# Nanobody design against a DUF3343 domain-containing protein

The target was a DUF3343 domain-containing protein from a Clostridiales bacterium.

Target sequence: MSQVLYTFSSSHTAMEAELLCEEMGHPCRLIPLPSMISAGCGLALLCPAASRGAVAGLLRQHQLETEGLYAGAGKVWEEMRDDLP

Starting nanobody, numbered sequentially along the chain: QVQLVEYGGGSVQAGGYLRLSCVASGSISRIRVTGWYRQAPGKERELVASITSEGNPEYADSVKGRFTISRDNAKNTVYLQMNSLKPEDTAVYYCAALVLGDYFTSYWGQGTQVTVSS

Backbone model:
Amino acid sequence: MSQVLYTFSSSHTAMEAELLCEEMGHPCRLIPLPSMISAGCGLALLCPAASRGAVAGLLRQHQLETEGLYAGAGKVWEEMRDDLP
Amino acid sequence: QVQLVEYGGGSVQAGGYLRLSCVASGSISRIRVTGWYRQAPGKERELVASITSEGNPEYADSVKGRFTISRDNAKNTVYLQMNSLKPEDTAVYYCAALVLGDYFTSYWGQGTQVTVSS
Repeated sequence: MSQVLYTFSSSHTAMEAELLCEEMGHPCRLIPLPSMISAGCGLALLCPAASRGAVAGLLRQHQLETEGLYAGAGKVWEEMRDDLP
Repeated sequence: QVQLVEYGGGSVQAGGYLRLSCVASGSISRIRVTGWYRQAPGKERELVASITSEGNPEYADSVKGRFTISRDNAKNTVYLQMNSLKPEDTAVYYCAALVLGDYFTSYWGQGTQVTVSS
């Protein structure tokens, strides 16, 4: 998988997460929350798969709670088990 | 390309109020979210408030009940009304817009200084 996608309970948290990643030098970016994941509007954080561990640690350190984590190839997203300790 | 200019910064005593404006120009039709961020010297930039193009606002806990974000589409302007100001609100305030393409691109203003004296 070349990319991972973090989802959040609010757009505010997603925007906080993107700012933090940018400031720490991670090449993450915001995208619209894919409709296959949720019918609602929102933002999600798209990150390279190689950055997953560092980004996960950074978000935890700053208490930025995620709702889900997905792995993607092209336009298909599959939920990951990263929400397990 | 989007250009953002912040107005309304200045100095005020604690307990006072200010209203910031963020005026957008250029290719503004795809702005989906506008946010106010702030950065105090030696501190990380933080998101203070945001508003969607549909008018849905969100706030940082530190400013809820004191700050109000709003927008005036006729003027392509987003406002931040800051009431009950505290010395800890002292910072450079930045406007940023998320513009939708293949993914969101952020455009930033140059910032406006807000100083709150005790």

None of these binders was made or assayed, so every structure and binding effect is a prediction.

## The CDR3 loop and the target strands

With E58V/Y103G/F104Y applied to the starting nanobody, predicted binding was greatly reduced. Originally, binder E58 had hydrogen-bonded to the backbone of target H12 and Y103 had rested against target R29. Binder F104 had formed a backbone-to-backbone hydrogen bond with target L30 while contacting L30, I31, P32 and L43. The candidate had no reliable pose, so its contacts could not be read, and no single mutation could be blamed.

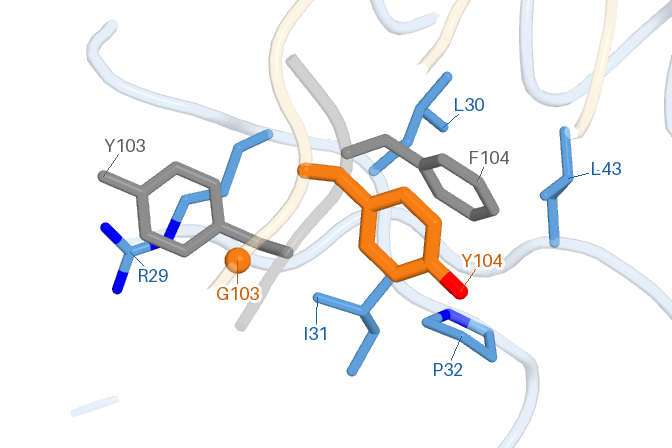
F104Y and Y103G overlaid on the earlier pose near target R29, L30, I31, P32 and L43, with old side chains gray, new ones orange and target residues blue. Throughout, dashed lines are the polar contacts of just the one model drawn; the text follows the consensus of the predictions, so the two can differ.

The sequence containing L98I/Y103F/F104T was predicted to bind much more loosely. Binder I98 kept target M15 but traded L30 for L43, and F103 had no lasting contact. T104 still touched and hydrogen-bonded to L30 but no longer reached I31, P32 or L43, probably because threonine is too small to cover that hydrophobic patch. New contacts elsewhere, including a hydrogen bond from binder S50 to target H12, came with the loss of the E58 bond and of binder W108's contact with target L19.

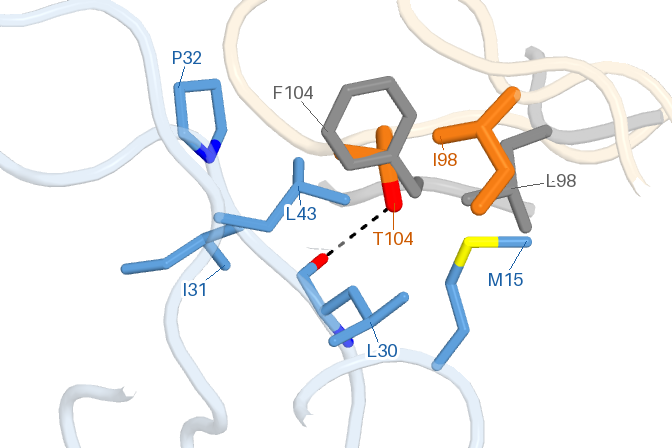
F104T and L98I with target M15, L30, I31, P32 and L43.

In the presence of S50G/L98Y/Y103P, modelled binding appeared sharply diminished. Binder S50 and L98 had both leaned on target M15, and Y103 on R29, but no dependable complex emerged to show the new contacts. Tyrosine may have crowded M15, or proline may have distorted CDR3 just before its backbone bond to L30.

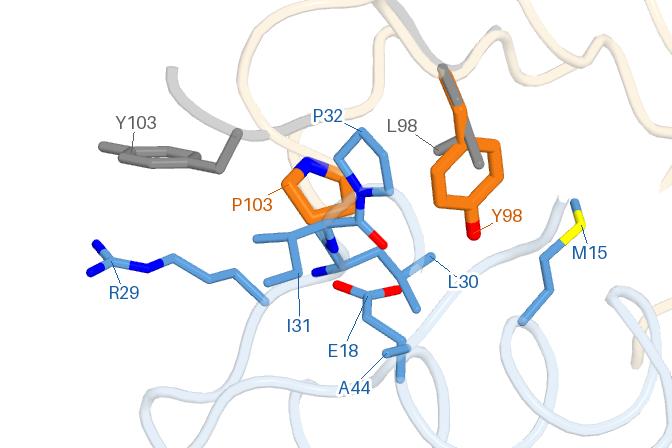
Y103P and L98Y overlaid on the earlier pose near target M15, E18, R29, L30, I31, P32 and A44.

## The surface around target H12 and M15

With R32K/E58D/T105I applied, binding was expected to fall. Binder positions 32 and 105 had no persistent target contact before or after. D58 still touched target H12 but lost the backbone hydrogen bond, and W108 left L19. Aspartate keeps glutamate's charge but is one carbon shorter, suggesting that reach mattered, although the mutation was not tried alone.

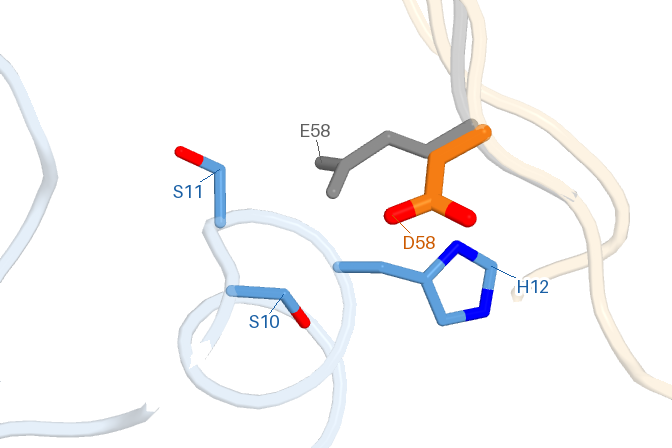
E58D with target S10, S11 and H12.

The sequence containing S50P was predicted to bind far more loosely. Proline kept serine's contact with target M15 and added H12, while binder E58 gained a hydrogen bond to target S10. However, binder L98 came away from L30 and W108 from L19. Proline restricts the backbone and lacks an amide hydrogen, so it may have strained the strand leading into CDR2.

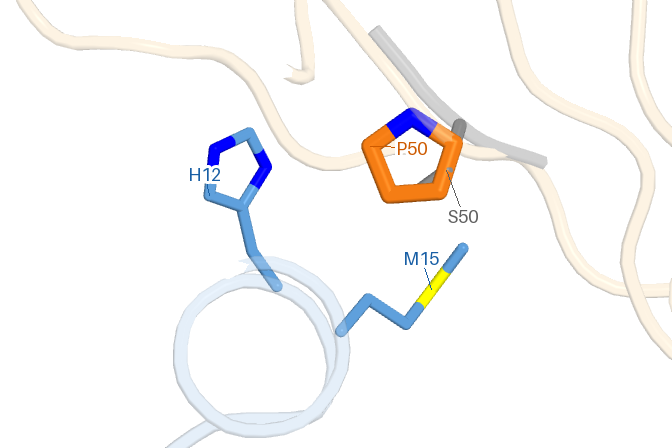
S50P with target H12 and M15.

In the presence of E58Y, computed binding appeared severely diminished. Glutamate had lain against target H12 and bonded to its backbone, whereas the tyrosine candidate found no convincing placement. H12 lies near the start of a helix, where exposed backbone amides suit a carboxylate, and a bulky neutral ring was presumably a poor substitute. Here position 58 alone was enough to account for the loss.

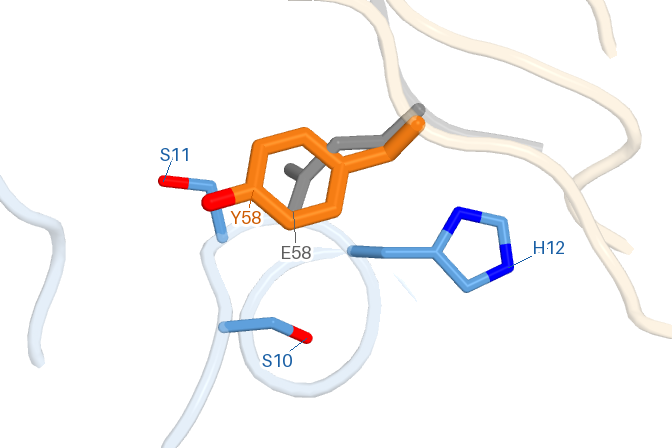
E58Y with target S10, S11 and H12.

With V33I applied, predicted binding was enhanced. In CDR1, valine had touched only target M15, while isoleucine also reached L43. Its extra carbon plausibly filled space between these hydrophobic side chains, outweighing the loss of binder L98's contact with L30. This candidate replaced the starting nanobody as the working design.

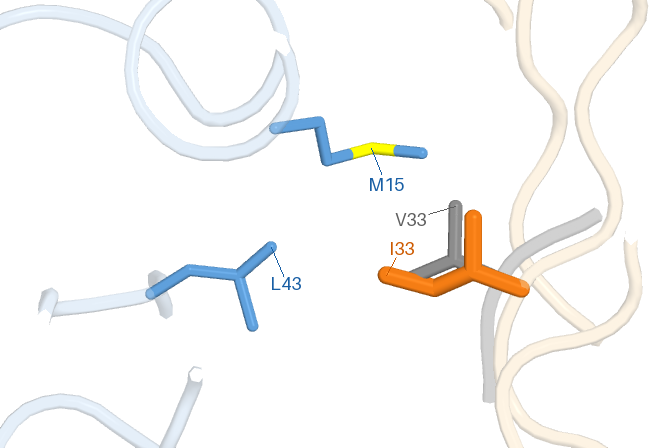
V33I with target M15 and L43.

## CDR3 and its neighbouring loops

The sequence containing S106T was predicted to bind about as tightly as the working design. Neither serine nor threonine held a consistent contact with the target, so the added methyl group apparently had little to act on. The mutation was not retained at this point.

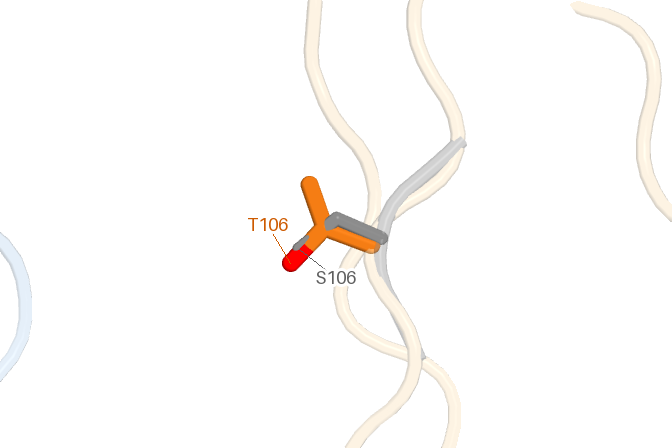
S106T, with no target residue near enough to draw.

In the presence of E58N/D102W/Y103W, modelled binding appeared greatly diminished. Binder N58 touched target H12 without the backbone hydrogen bond, as aspartate had. The tryptophans gained no partners: W102 only grazed I31, and W103 stayed on R29. The nanobody also shifted on the target, and W108 lost L19. Either the missing bond or the added bulk could have contributed.

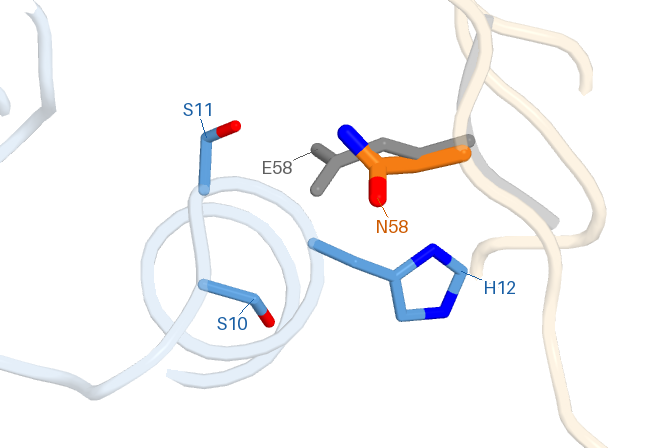
E58N with target S10, S11 and H12.

With L98K/F104Y/S106T applied, binding was predicted to improve. Binder L98 had by then touched only target M15. K98 kept M15, regained L30 and formed a salt bridge with target E18. Lysine suits such a boundary because its hydrocarbon stem can lie against nonpolar residues while its charged tip reaches an acid. Y104 preserved phenylalanine's contacts and backbone bond, and T106 just brushed E18. The salt bridge was the likeliest source of the gain, though L98K was never isolated. All three mutations joined V33I in the working design.

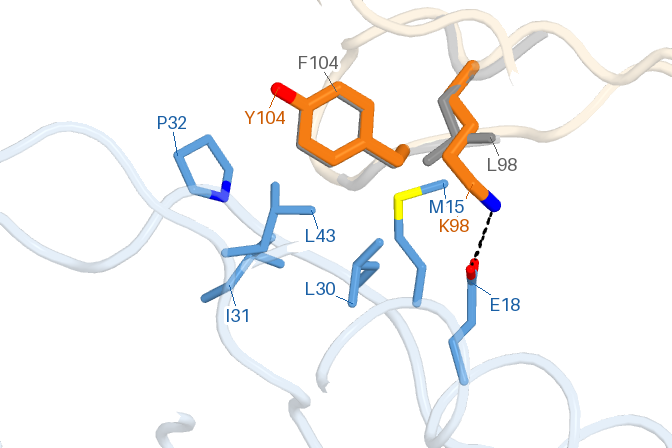
F104Y and L98K with target M15, E18, L30, I31, P32 and L43.

The sequence containing I33Y/Y103N/Y104F was expected to bind more loosely. Binder Y33 still met target M15 and L43, N103 still met R29, and F104 matched tyrosine's contacts. Only binder E58's contact with target S11 disappeared. These nearly unchanged contacts did not explain the decline.

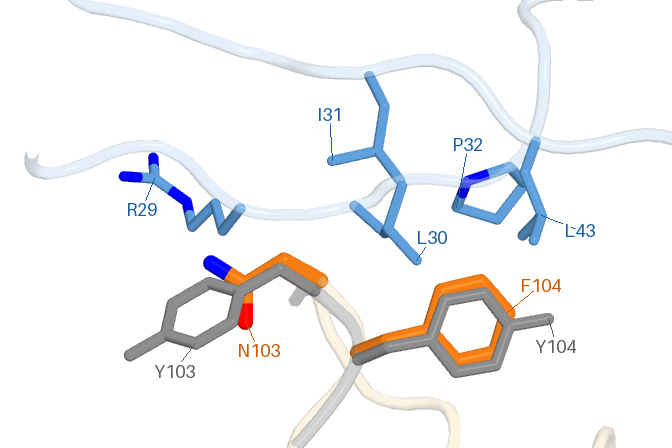
Y104F and Y103N with target R29, L30, I31, P32 and L43.

In the presence of E58L/Y59F/Y104N, computed binding appeared much weaker. Binder E58 had contacted target S11 and H12, Y59 had skimmed H12, and Y104 had covered the patch around L30. The new complex was too uncertain to interpret. Leucine cannot form a side-chain hydrogen bond and asparagine offers little hydrophobic surface, so both ends of the interface may have suffered.

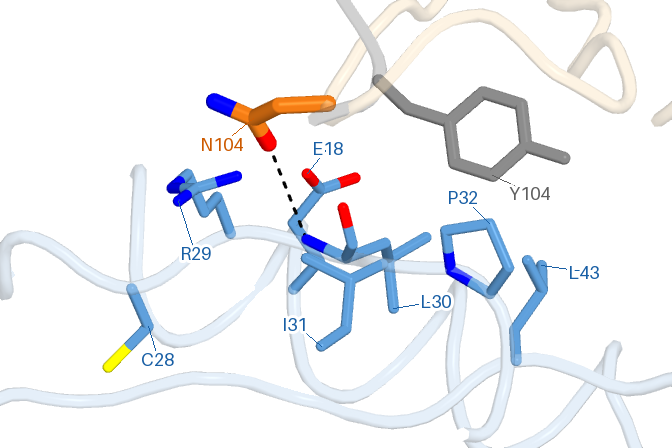
Y104N with target E18, C28, R29, L30, I31, P32 and L43.

## The rim of the interface

With E54D applied, predicted binding was essentially maintained. This CDR2 position made no sustained target contact with either acid, which probably explained why shortening it mattered so little. The working design kept E54.

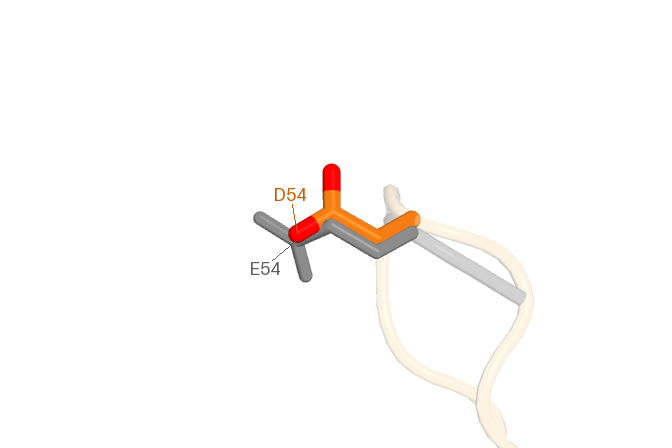
E54D, with no target residue close enough to show.

The sequence containing D102G was predicted to bind with roughly unchanged tightness. Aspartate and glycine both made only glancing contact with target I31, suggesting that the side chain contributed little. Binder E58 lost its contact with target S11 at no evident cost. The mutation was not carried forward.

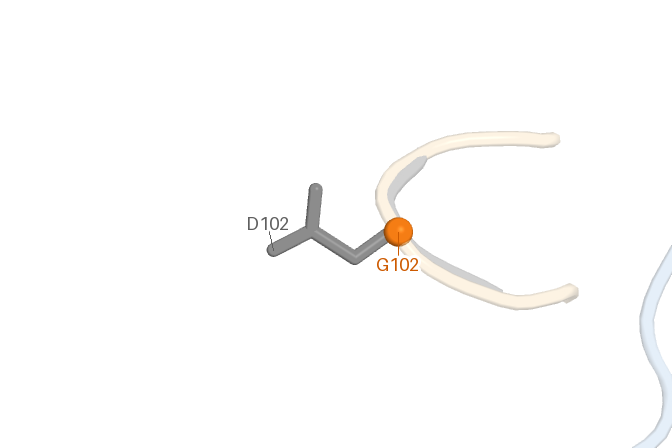
D102G, with no target residue in drawing range.

In the presence of R32E/D102G/T105I, modelled binding appeared largely unaffected. Binder positions 32 and 105 remained without regular partners, despite the charge reversal at 32, and G102 again grazed target I31. Binder S50 lost its contact with M15, which apparently could be spared. The working design stayed the same.

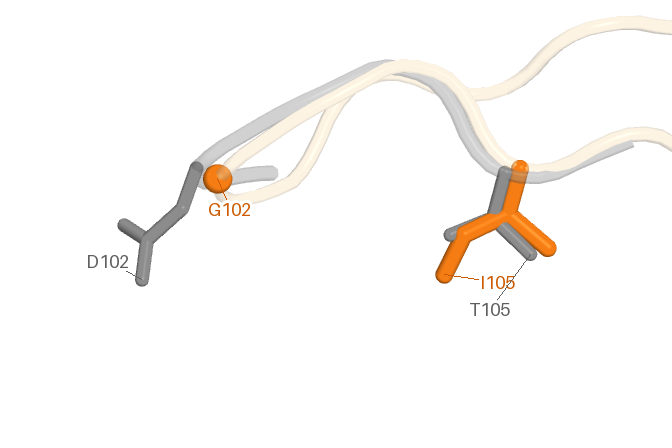
D102G and T105I, with no target residue near enough to appear.

## Contacts along target R29 to P32

With E58Y/Y103R/Y104F applied, binding was expected to drop steeply. The mutations replaced the binder's hydrogen-bonding partner for target H12 and the rings against R29 and L30, and no credible pose resulted. Arginine might have been repelled by R29, but E58Y had already caused a large loss by itself, so the CDR3 changes could not be judged.

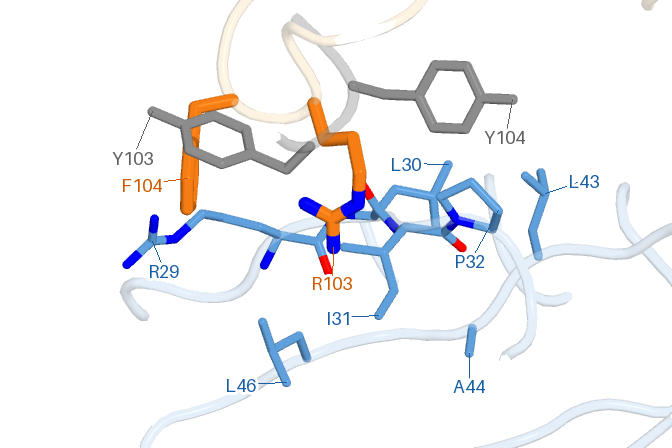
Y104F and Y103R overlaid on the earlier pose near target R29, L30, I31, P32, L43, A44 and L46.

The sequence containing I33N/L100I/Y103G was predicted to bind far more loosely. Binder I33 had sat against target M15 and L43, L100 against P32, and Y103 against R29. The candidate could not be placed with confidence. A polar amide beside hydrophobic residues and a floppier CDR3 were plausible causes, but their effects could not be separated.

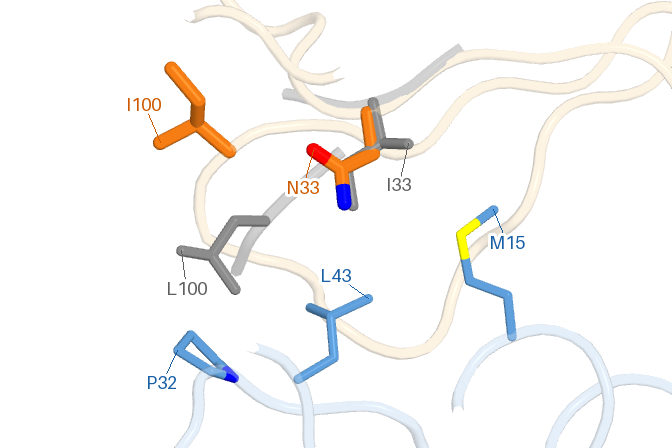
I33N and L100I overlaid on the earlier pose near target M15, P32 and L43.

## What the target wants from a binder

The best design overall carried V33I/L98K/F104Y/S106T. It was predicted to bind better than the starting nanobody, with a confidently modelled interface.

Final sequence: QVQLVEYGGGSVQAGGYLRLSCVASGSISRIRITGWYRQAPGKERELVASITSEGNPEYADSVKGRFTISRDNAKNTVYLQMNSLKPEDTAVYYCAAKVLGDYYTTYWGQGTQVTVSS

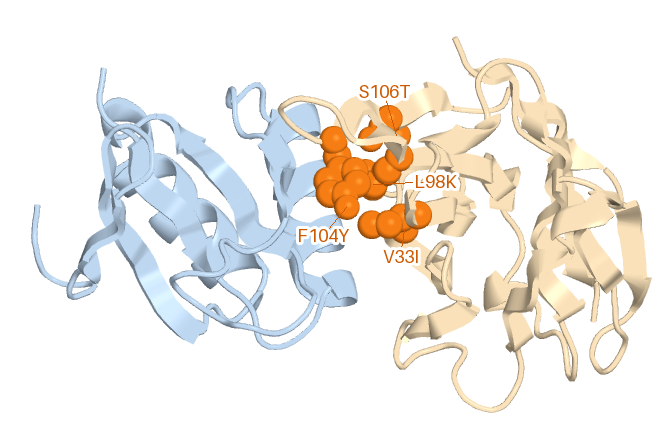
The whole final complex, with the target pale blue, the binder pale orange and side chains that differ from the start as orange spheres.

The predictions favored hydrophobic coverage of target M15 and the neighbouring strands, with polar interactions at the edges. At binder position 33, isoleucine bridged M15 and L43 and gave the only gain traced to a single mutation. Position 104 suited an aromatic ring, phenylalanine or tyrosine, spanning L30, I31, P32 and L43 while its backbone bonded to L30. Lysine at 98 combined nonpolar contact with a salt bridge to target E18, although its benefit was seen only in combination.

At binder position 58, the predictions favored glutamate, whose length and charge seemed to suit the backbone of target H12. Every candidate that replaced it fared worse. The same held for binder Y103 against target R29, though it was never changed alone. Binder L100 covered P32, and the framework also took part, with L47 against H12, M15 and E16, and Y37, R45 and W108 against L19. Loss of the W108 contact recurred among weaker candidates.

The clearest mutations to avoid were tyrosine at 58 and proline at 50. Small polar residues at 104, and tyrosine or asparagine at 33, were suspect on the evidence of combined mutations. Binder positions 32, 54, 102, 105 and 106 tolerated some substitutions, but showed no predicted gain of their own.